# A nanobody on the surface of a DUF7079 protein

The surface covered by this nanobody, on a DUF7079 family protein from *Reinekea marina*, combined a hydrophobic ridge, a neighboring helix and an acidic edge. Every judgment of binding here rests on computed assessments of predicted structures, with nothing measured.

Target sequence: MMMSQINLNKRKPVWVALSDLFLDTDVTRYYENIVRVCVESDYSPEEIRLILFDEVAPAVSKNLLSVAGEWSGFDKGWLIEEIIRGIRRKKPFFGFLNKWTKTIGIKHYLKEHWSVLEPRIVALRDGA

Starting nanobody: QVQLVESGGGLVQAGGSLRLSCGASGTISSFSLVGWYRQASGKQRELVASIMFGDIIVYADSVKGRFTISRDNAKNTVYLQMNSLKPEDTAVYYCKAVRRRRNSLEAYWGQGTQVTVSS

Modelled complex:
């Protein structure tokens, strides 16, 4: 995905909401808000899945693993900038983080949450 | 407010083994990441092994197959089993724990334990 094709006003709320899946608490309590934000975004469920796996998860994971200087408050501004930096690097940077996010453990973690979120997004858009 | 205390370091000959322990004052299962990092003299601190989001384990390529990270939630302790040690594993080993909250990320480090591998 090239940066010139991303509507940041539409994308940023989705990035922030999806990042709640990586908090230090029972993240299932955030499902209702994540679903609402995703529905309001008008991204398709497949697009949201790719945003989670390829954009949000790599940025958050890099922050958690870093030694210094990159954990000075995990605020919305830092998150947005780190995701943008990852997208701008395209294949080489995403390739590194993509390899990391494709580990069996990360894949299962994301897939488990997505298996709950996707049906709820679909149901709410169908007028449920 | 979280205190991390490493132990188990020491001097060992190449090919030997050591087990490092990191005791935590808080509930270790509540951290987004717990892990081991190391810093050799004159070098930057680097990741060795971590457990993220409960059970997702990541190793540095240089230690894969030789080192094993594990945890015991009942004892609030993280372990690093180090086998087939090499002189290039010589470093101060640090325990790290991270809490990711909505508006902050809190990282805690232990004081470190020296591991010296002689040839």
């Amino acid at each position: 995905m090239m940066m010139s094709q991303i509507n940041l006003n539409k994308r940023k709320p989705v990035w922030v909401a999806l990042s709640d899946l990586f908090l230090d608490t029972d993240v299932t309590r955030y499902y209702e808000n994540i679903v609402r934000v995703c529905v309001e975004s008008d991204y398709s469920p497949e697009e949201i899945r790719l945003i989670l796996f390829d954009e949000v998860a790599p940025a958050v994971s890099k922050n958690l693993l870093s030694v210094a200087g990159e954990w000075s408050g995990f605020d919305k501004g830092w998150l947005i900038e780190e995701i943008i930096r990852g997208i701008r690097r395209k294949k080489p940077f995403f390739g590194f983080l993509n390899k990391w996010t494709k580990t069996i453990g990360i894949k299962h973690y994301l897939k488990e949450h997505w298996s709950v979120l996707e049906p709820r997004i679909v149901a709410l858009r169908d007028g449920a | 407010q979280v205190q991390l205390v490493e132990s188990g370091g020491g001097l060992v000959q190449a090919g030997g083994s050591l087990r490092l322990s990191c005791g935590a004052s808080g509930t270790i299962s509540s951290f987004s990441l717990v892990g081991w990092y190391r810093q050799a003299s004159g070098k930057q601190r680097e990741l060795v092994a971590s457990i993220m989001f409960g059970d997702i384990i990541v190793y540095a390529d240089s230690v894969k197959g030789r080192f094993t990270i594990s945890r015991d939630n009942a004892k609030n302790t993280v372990y690093l089993q180090m086998n087939s040690l090499k002189p290039e594993d010589t470093a101060v080993y640090y325990c790290k724990a991270v809490r990711r909250r909505r508006n902050s990320l809190e990282a805690y480090w232990g004081q470190g334990t020296q591991v010296t591998v002689s040839s």

The nanobody's framework and three binding loops (CDR1 to CDR3) gathered around the target's ridge of Leu64, Leu65 and Val67. CDR2 also met the target helix bearing Ile106, while CDR3 reached the target's Asp20 and Asp24. Numbering is sequential along each chain and follows no antibody scheme. Each variant was built from and compared with the template, the best nanobody so far.

## CDR3 and its neighbors

The first variant changed Val58 to Asp, Arg101 to Lys and Ser104 to Gly. Val58 had no steady partner, Arg101 grazed target Leu23 and Asp24, and Ser104 grazed target Phe74. Of the two designs, the template was the better predicted binder. Asp58 met target Lys102, Lys101 formed a salt bridge with target Asp24, and Gly104 made a backbone hydrogen bond with target Phe74. These gains did not explain the decline.

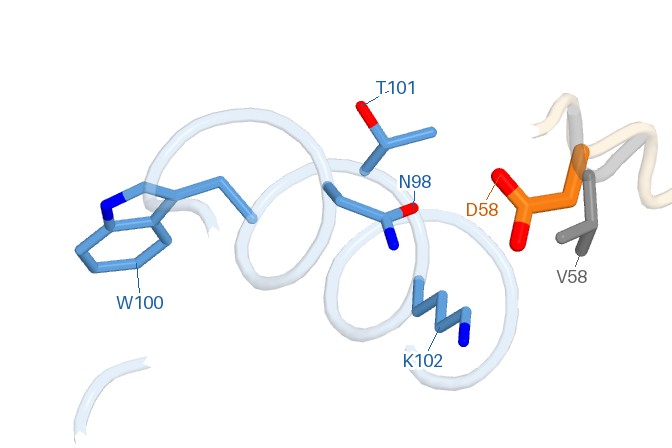
Val58 to Asp near target Trp100 and Lys102, with the old side chain gray, the new one orange and target residues blue. Only one of the repeated predictions is pictured each time, with dashes for its possible hydrogen bonds; a bond that most other predictions lack is treated as absent in the text.

Ser50 to Lys, Ile56 to Leu, Arg100 to Asn and Leu105 to Ala came next. Ser50 had brushed the ridge, Ile56 lay against the helix, and Leu105 against target Phe74. Arg100 had hydrogen-bonded to target Ser19 and Asp24 and touched Phe22 and Phe74. Bearing these changes, the nanobody was predicted to bind far less strongly. No reliable pose emerged, perhaps because the shorter Asn100 and Ala105 could not reach their partners.

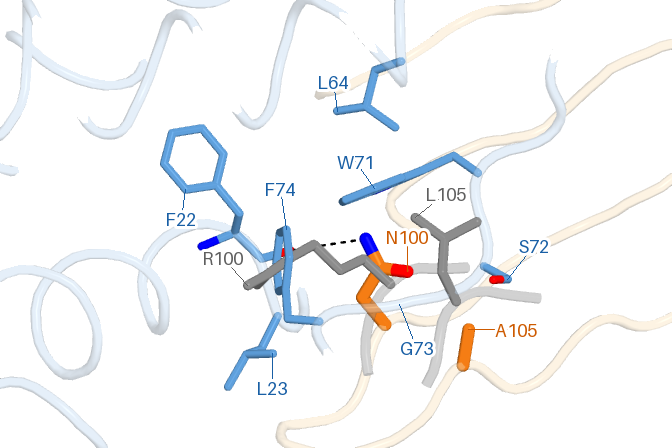
Arg100 to Asn and Leu105 to Ala near target Phe22 and Phe74.

Another variant combined Ser32 to Leu, Arg99 to Lys and Arg102 to Ile. Ser32 had rested on target Leu64, Arg99 grazed target Asp24, and Arg102 paired with target Asp20 while touching Leu23 and Tyr30. Predicted affinity was severely compromised. The complex could not be placed with confidence, and isoleucine's inability to form a salt bridge was one plausible cause.

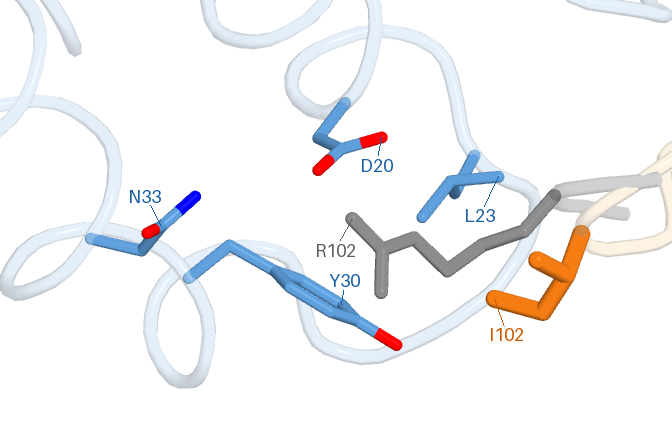
Arg102 to Ile near target Asp20, Leu23 and Tyr30.

Leu33 to Gly and Val98 to Thr accompanied Arg102 to Lys and Leu105 to Val. Leu33 had covered target Leu64 and Leu65, Val98 skimmed the ridge, and the other two met the acidic edge and target Phe74, respectively. With these in place, modelled engagement was far worse than the template's. The pose was uncertain, possibly because so much hydrophobic surface had been removed.

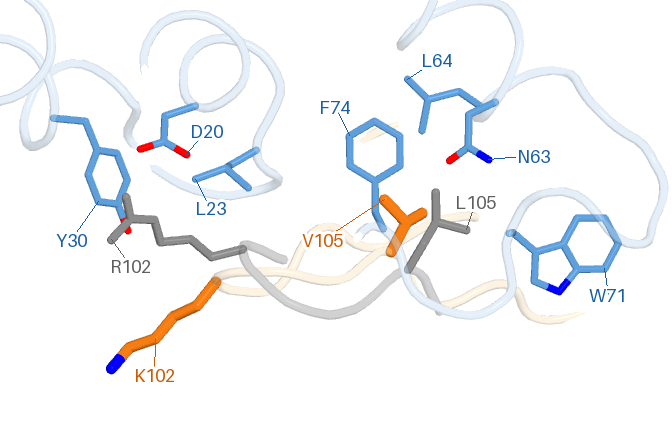
Leu105 to Val and Arg102 to Lys, overlaid on the template's pose near target Asp20 and Phe74.

## CDR2 and the surrounding loops

Ser30 to Leu, Phe53 to Trp and Ser104 to Ile enlarged three side chains. The serines had only brushed target Asp24 and Phe74, whereas Phe53 nestled among target Phe22, Leu64 and Tyr109. Binding afterward was, by prediction, greatly reduced. No dependable arrangement was found; tryptophan may have been too bulky, though it was never tested alone.

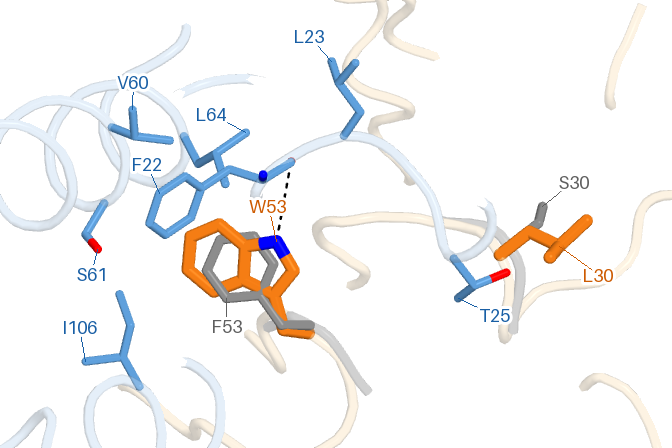
Phe53 to Trp and Ser30 to Leu near target Phe22, Leu23 and Leu64.

Ser30 to Met, beside the acidic edge, was combined with Met52 to Arg and Lys96 to Asn. Met52 had touched target Leu65 and Ile106, and Lys96 hydrogen-bonded to the backbone of target Leu64 and Ser66. Between variant and template, the template was by far the better predicted binder. The pose was unresolved. Charge in a nonpolar patch and a shortened hydrogen-bond donor were both plausible costs.

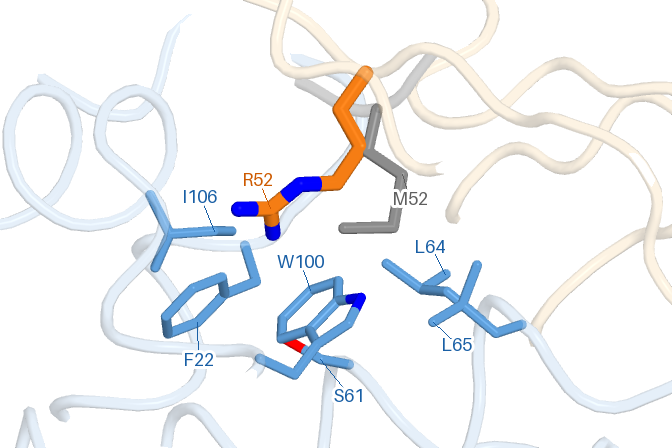
Met52 to Arg, overlaid on the template's pose near target Leu65 and Ile106.

Ser30 to Glu, Ile56 to Arg, Ser104 to Arg and Leu105 to Asn replaced both peripheral serines and the residues lying on the target's helix and Phe74. So changed, the nanobody was expected to bind much less strongly. It found no convincing placement, perhaps because two hydrophobic contact residues had become polar.

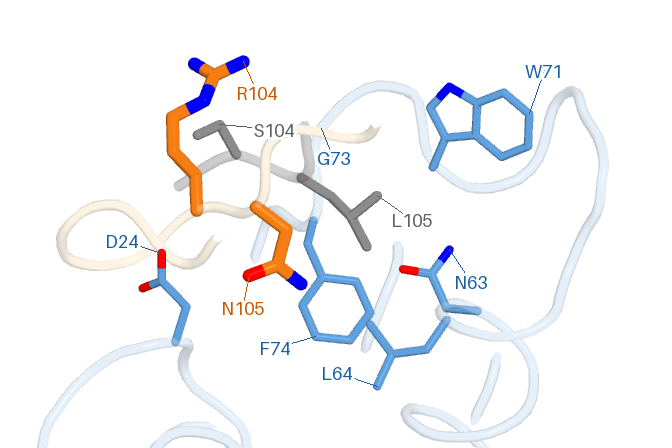
Leu105 to Asn and Ser104 to Arg, overlaid on the template's pose near target Trp71 and Phe74.

Met52 to Lys, Phe53 to Ile, Arg100 to Trp and Asn103 to Val followed. The first two residues had bridged ridge and helix, Arg100 bonded to target Ser19, and Asn103 grazed target Phe74. Computed affinity fell steeply. Without a trustworthy pose, disruption of both CDR2 packing and CDR3 hydrogen bonding could only be inferred.

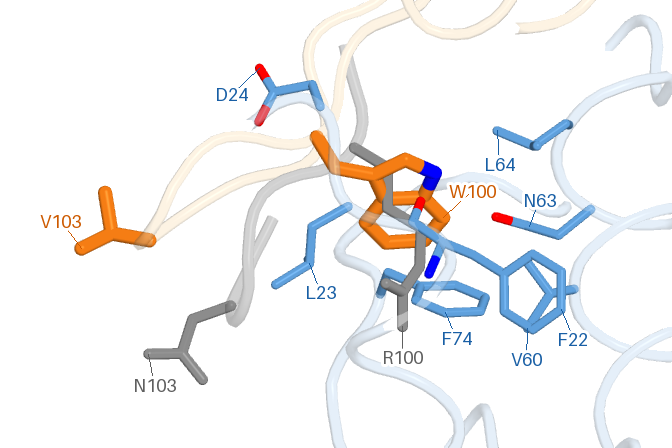
Arg100 to Trp and Asn103 to Val, overlaid on the template's pose near target Phe22 and Phe74.

The next variant carried Ser32 to Asp, Phe53 to Val, Ile56 to Met and Arg100 to Gly. The first three residues had lined the ridge and helix, and Arg100 reached target Ser19. In the model, the target was engaged far worse than by the template. No firm pose resulted, plausibly because an aromatic ring and the whole arginine side chain were gone.

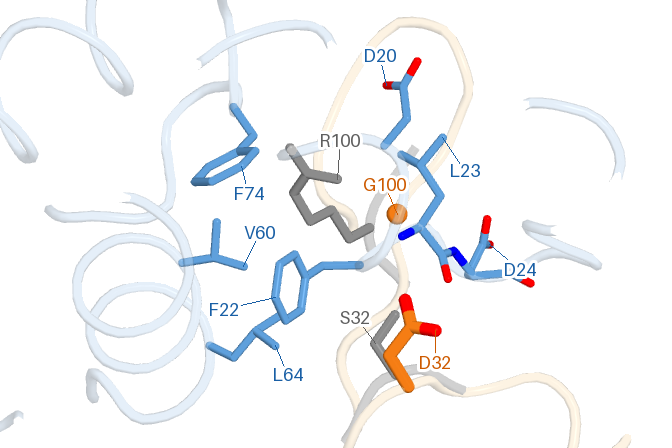
Arg100 to Gly and Ser32 to Asp, overlaid on the template's pose near target Phe22, Asp24 and Leu64.

## The flanks of the ridge

Ser32 to Thr and Ser104 to Gly altered a contact with target Leu64 and a glancing one with target Phe74. Neither variant nor template was clearly the better predicted binder, so the starting design stayed. Thr32 kept the ridge contact, and Gly104 made a backbone hydrogen bond with target Phe74, apparently to little net effect.

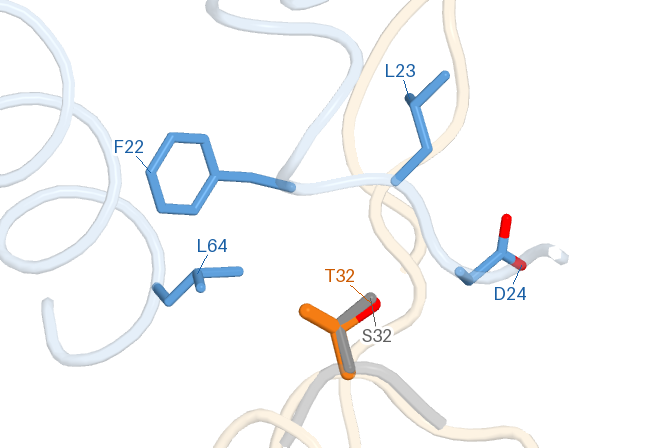
Ser32 to Thr near target Phe22 and Leu64.

Ser32 to Thr, on the ridge, was then paired with Ile56 to Val, where isoleucine had touched target Gly105, Ile106 and Tyr109. Bearing this pair, the nanobody was predicted to bind more strongly and became the template. Both positions kept their partners. Elsewhere, nanobody Asp61 gained a salt bridge with target Lys99, and Arg100 left target Phe22. The preceding variant suggested that valine mattered, perhaps by letting the nanobody settle differently, but did not isolate it.

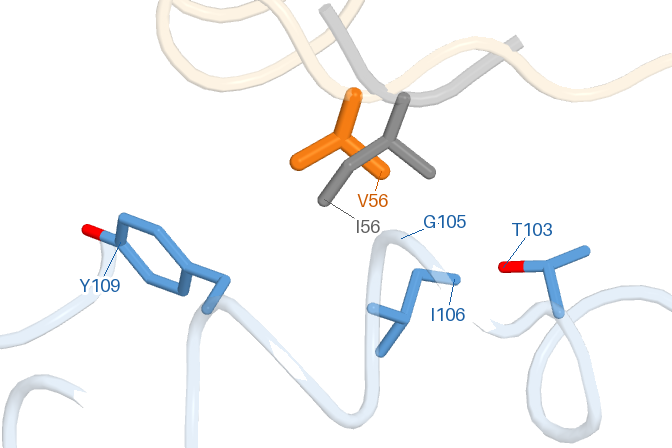
Ile56 to Val near target Gly105, Ile106 and Tyr109.

Ser30 to Lys, Arg102 to Lys and Ser104 to Gly were made on this template. Here Ser30 grazed target Asp24, Arg102 paired with target Asp20, and Ser104 shared a backbone hydrogen bond with target Phe74. Predicted binding improved, and all three were carried forward. Lys30 remained peripheral, Lys102 kept the salt bridge without packing on target Leu23 or Tyr30, and Gly104 merely brushed target Gly73. Arg100 gained packing and a hydrogen bond with target Ser19, while Met52 left target Ile106. A better-seated Arg100 may have outweighed the losses.

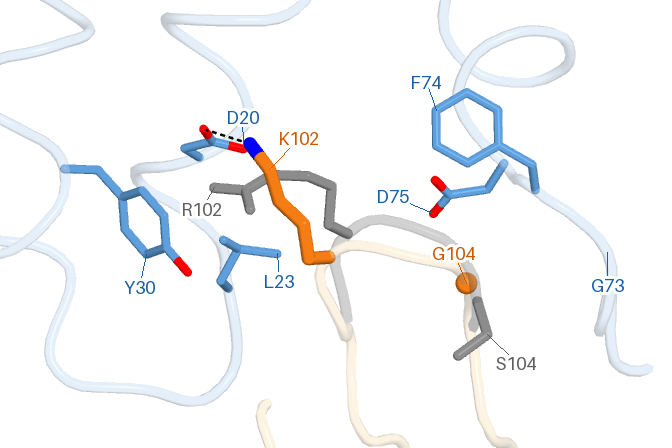
Arg102 to Lys and Ser104 to Gly near target Asp20, Gly73 and Phe74.

## The ridge and the acidic edge

Leu33 to Met and Lys96 to Arg, both on the ridge, joined Arg101 to Glu and Ala107 to Val. Arg101 had by now paired with target Asp24, and Ala107 skimmed target Glu70. With these in place, modelled engagement was far poorer than the template's. Arg96 preserved the hydrogen bonds and Met52 regained target Ile106, but Met33 and Glu101 made only faint contact and Val107 nothing steady. Arg100 lost its packing on target Ser19 and its backbone bond to Asp24. Repulsion at the acidic edge and looser ridge packing probably contributed.

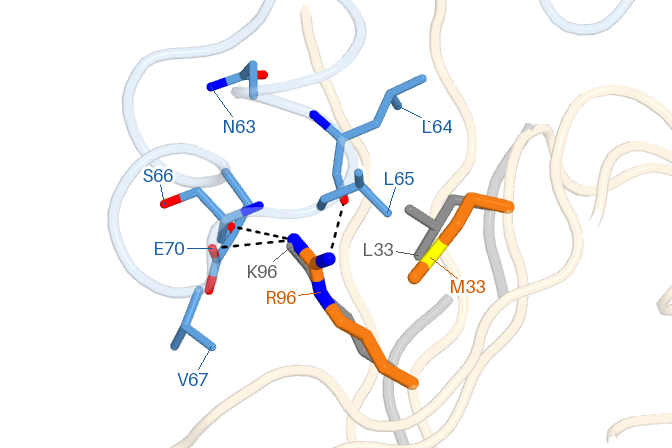
Lys96 to Arg and Leu33 to Met near target Leu64, Leu65 and Ser66.

Ser50 to Asn, Val98 to Ile and Arg99 to Asn replaced, respectively, a light touch on target Leu65, packing on target Leu64 and a salt bridge with target Asp24. Binding after these changes was computed to be sharply reduced. The pose was indeterminate; lost charge pairing or crowding at the ridge could have been responsible.

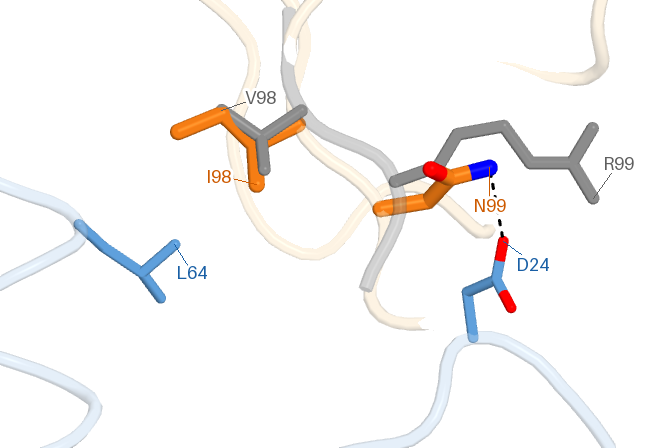
Arg99 to Asn and Val98 to Ile near target Asp24 and Leu64.

Asp55 to Gly, Ile57 to Leu, Arg101 to Lys and Glu106 to Tyr came together. Only Arg101 had a steady partner, target Asp24. Of the two designs, the variant was the better predicted binder and became the template. Lys101 kept the salt bridge, Gly55 had no stable contact, Leu57 brushed target Thr103, and Tyr106 skimmed target Trp71 through Gly73. These contacts explained little, although shedding two negative charges may have suited the acidic edge.

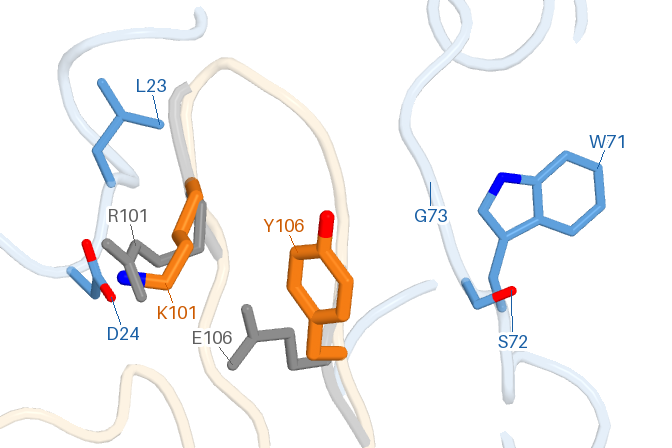
Arg101 to Lys and Glu106 to Tyr near target Asp24 and Trp71.

Leu57 to Met was tried with Lys102 to Asp. Leu57 had grazed target Thr103, while Lys102 paired with target Asp20 and now touched Leu23. The resulting nanobody was predicted to bind far less strongly. Neither new residue held a contact. Arg99 lost target Asp24 and Arg100 its bond to the backbone of target Ser19, although Leu105 and Ala107 gained packing on target Phe74 and Trp71. Charge reversal likely pushed CDR3 away from the acidic edge.

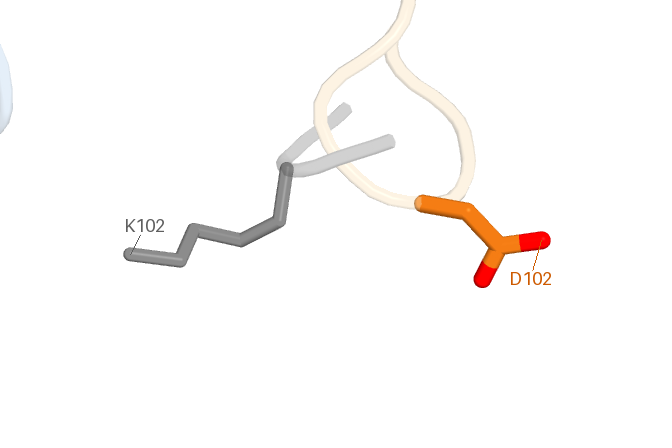
Lys102 to Asp, with the template overlaid on the variant's pose.

Leu33 to Val, Ser50 to Ala and Lys96 to His all concerned the ridge, which Leu33 had covered, Ser50 brushed and Lys96 hydrogen-bonded. Expected affinity was heavily compromised, and the template stood. No reliable complex was obtained, possibly because the shorter side chains no longer reached the ridge.

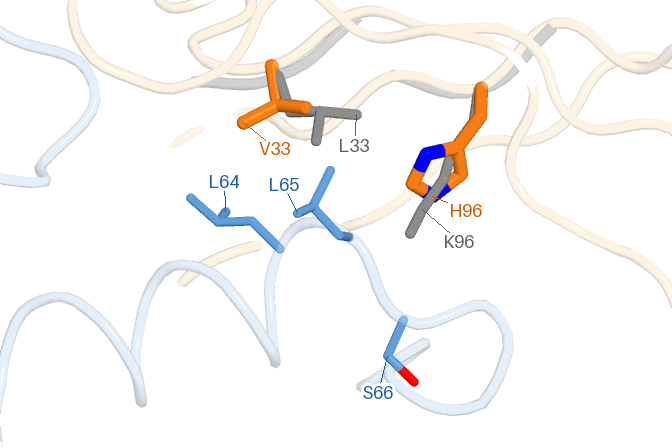
Lys96 to His and Leu33 to Val, overlaid on the template's pose near target Leu64, Leu65 and Ser66.

## The whole interface

The best design carried Ser30 to Lys, Ser32 to Thr, Asp55 to Gly, Ile56 to Val, Ile57 to Leu, Arg101 to Lys, Arg102 to Lys, Ser104 to Gly and Glu106 to Tyr. Its interface was confidently modelled, and its predicted binding far exceeded the starting design's.

Final nanobody: QVQLVESGGGLVQAGGSLRLSCGASGTISKFTLVGWYRQASGKQRELVASIMFGGVLVYADSVKGRFTISRDNAKNTVYLQMNSLKPEDTAVYYCKAVRRKKNGLYAYWGQGTQVTVSS

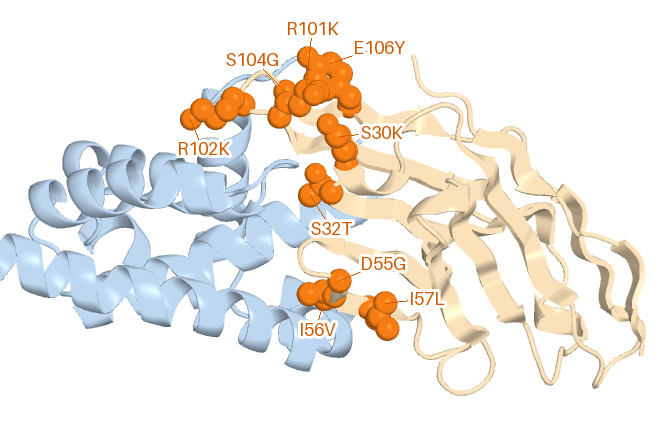
The final complex, with the target pale blue, the nanobody pale orange and side chains that differ from the start as orange spheres.

Over the ridge and helix, the predictions favored a hydrophobic cover of nanobody Leu33, Met52, Phe53 and Val98, with compact Thr32 and Val56 alongside. Nanobody Tyr37 and Lys96 hydrogen-bonded to the ridge's backbone, and framework Arg45, Leu47 and Trp109 completed the packing.

At the acidic edge, they favored long, positive CDR3 side chains: Arg99 and Lys101 for target Asp24, Arg100 for target Ser19, and lysine or arginine at 102 for target Asp20.

They disfavored variants that put acids at nanobody positions 101 or 102, charged 52 or 56, shortened Leu105, or replaced Leu33, Phe53, Lys96 or Arg100. Because changes always came in groups, each of these preferences remained an inference.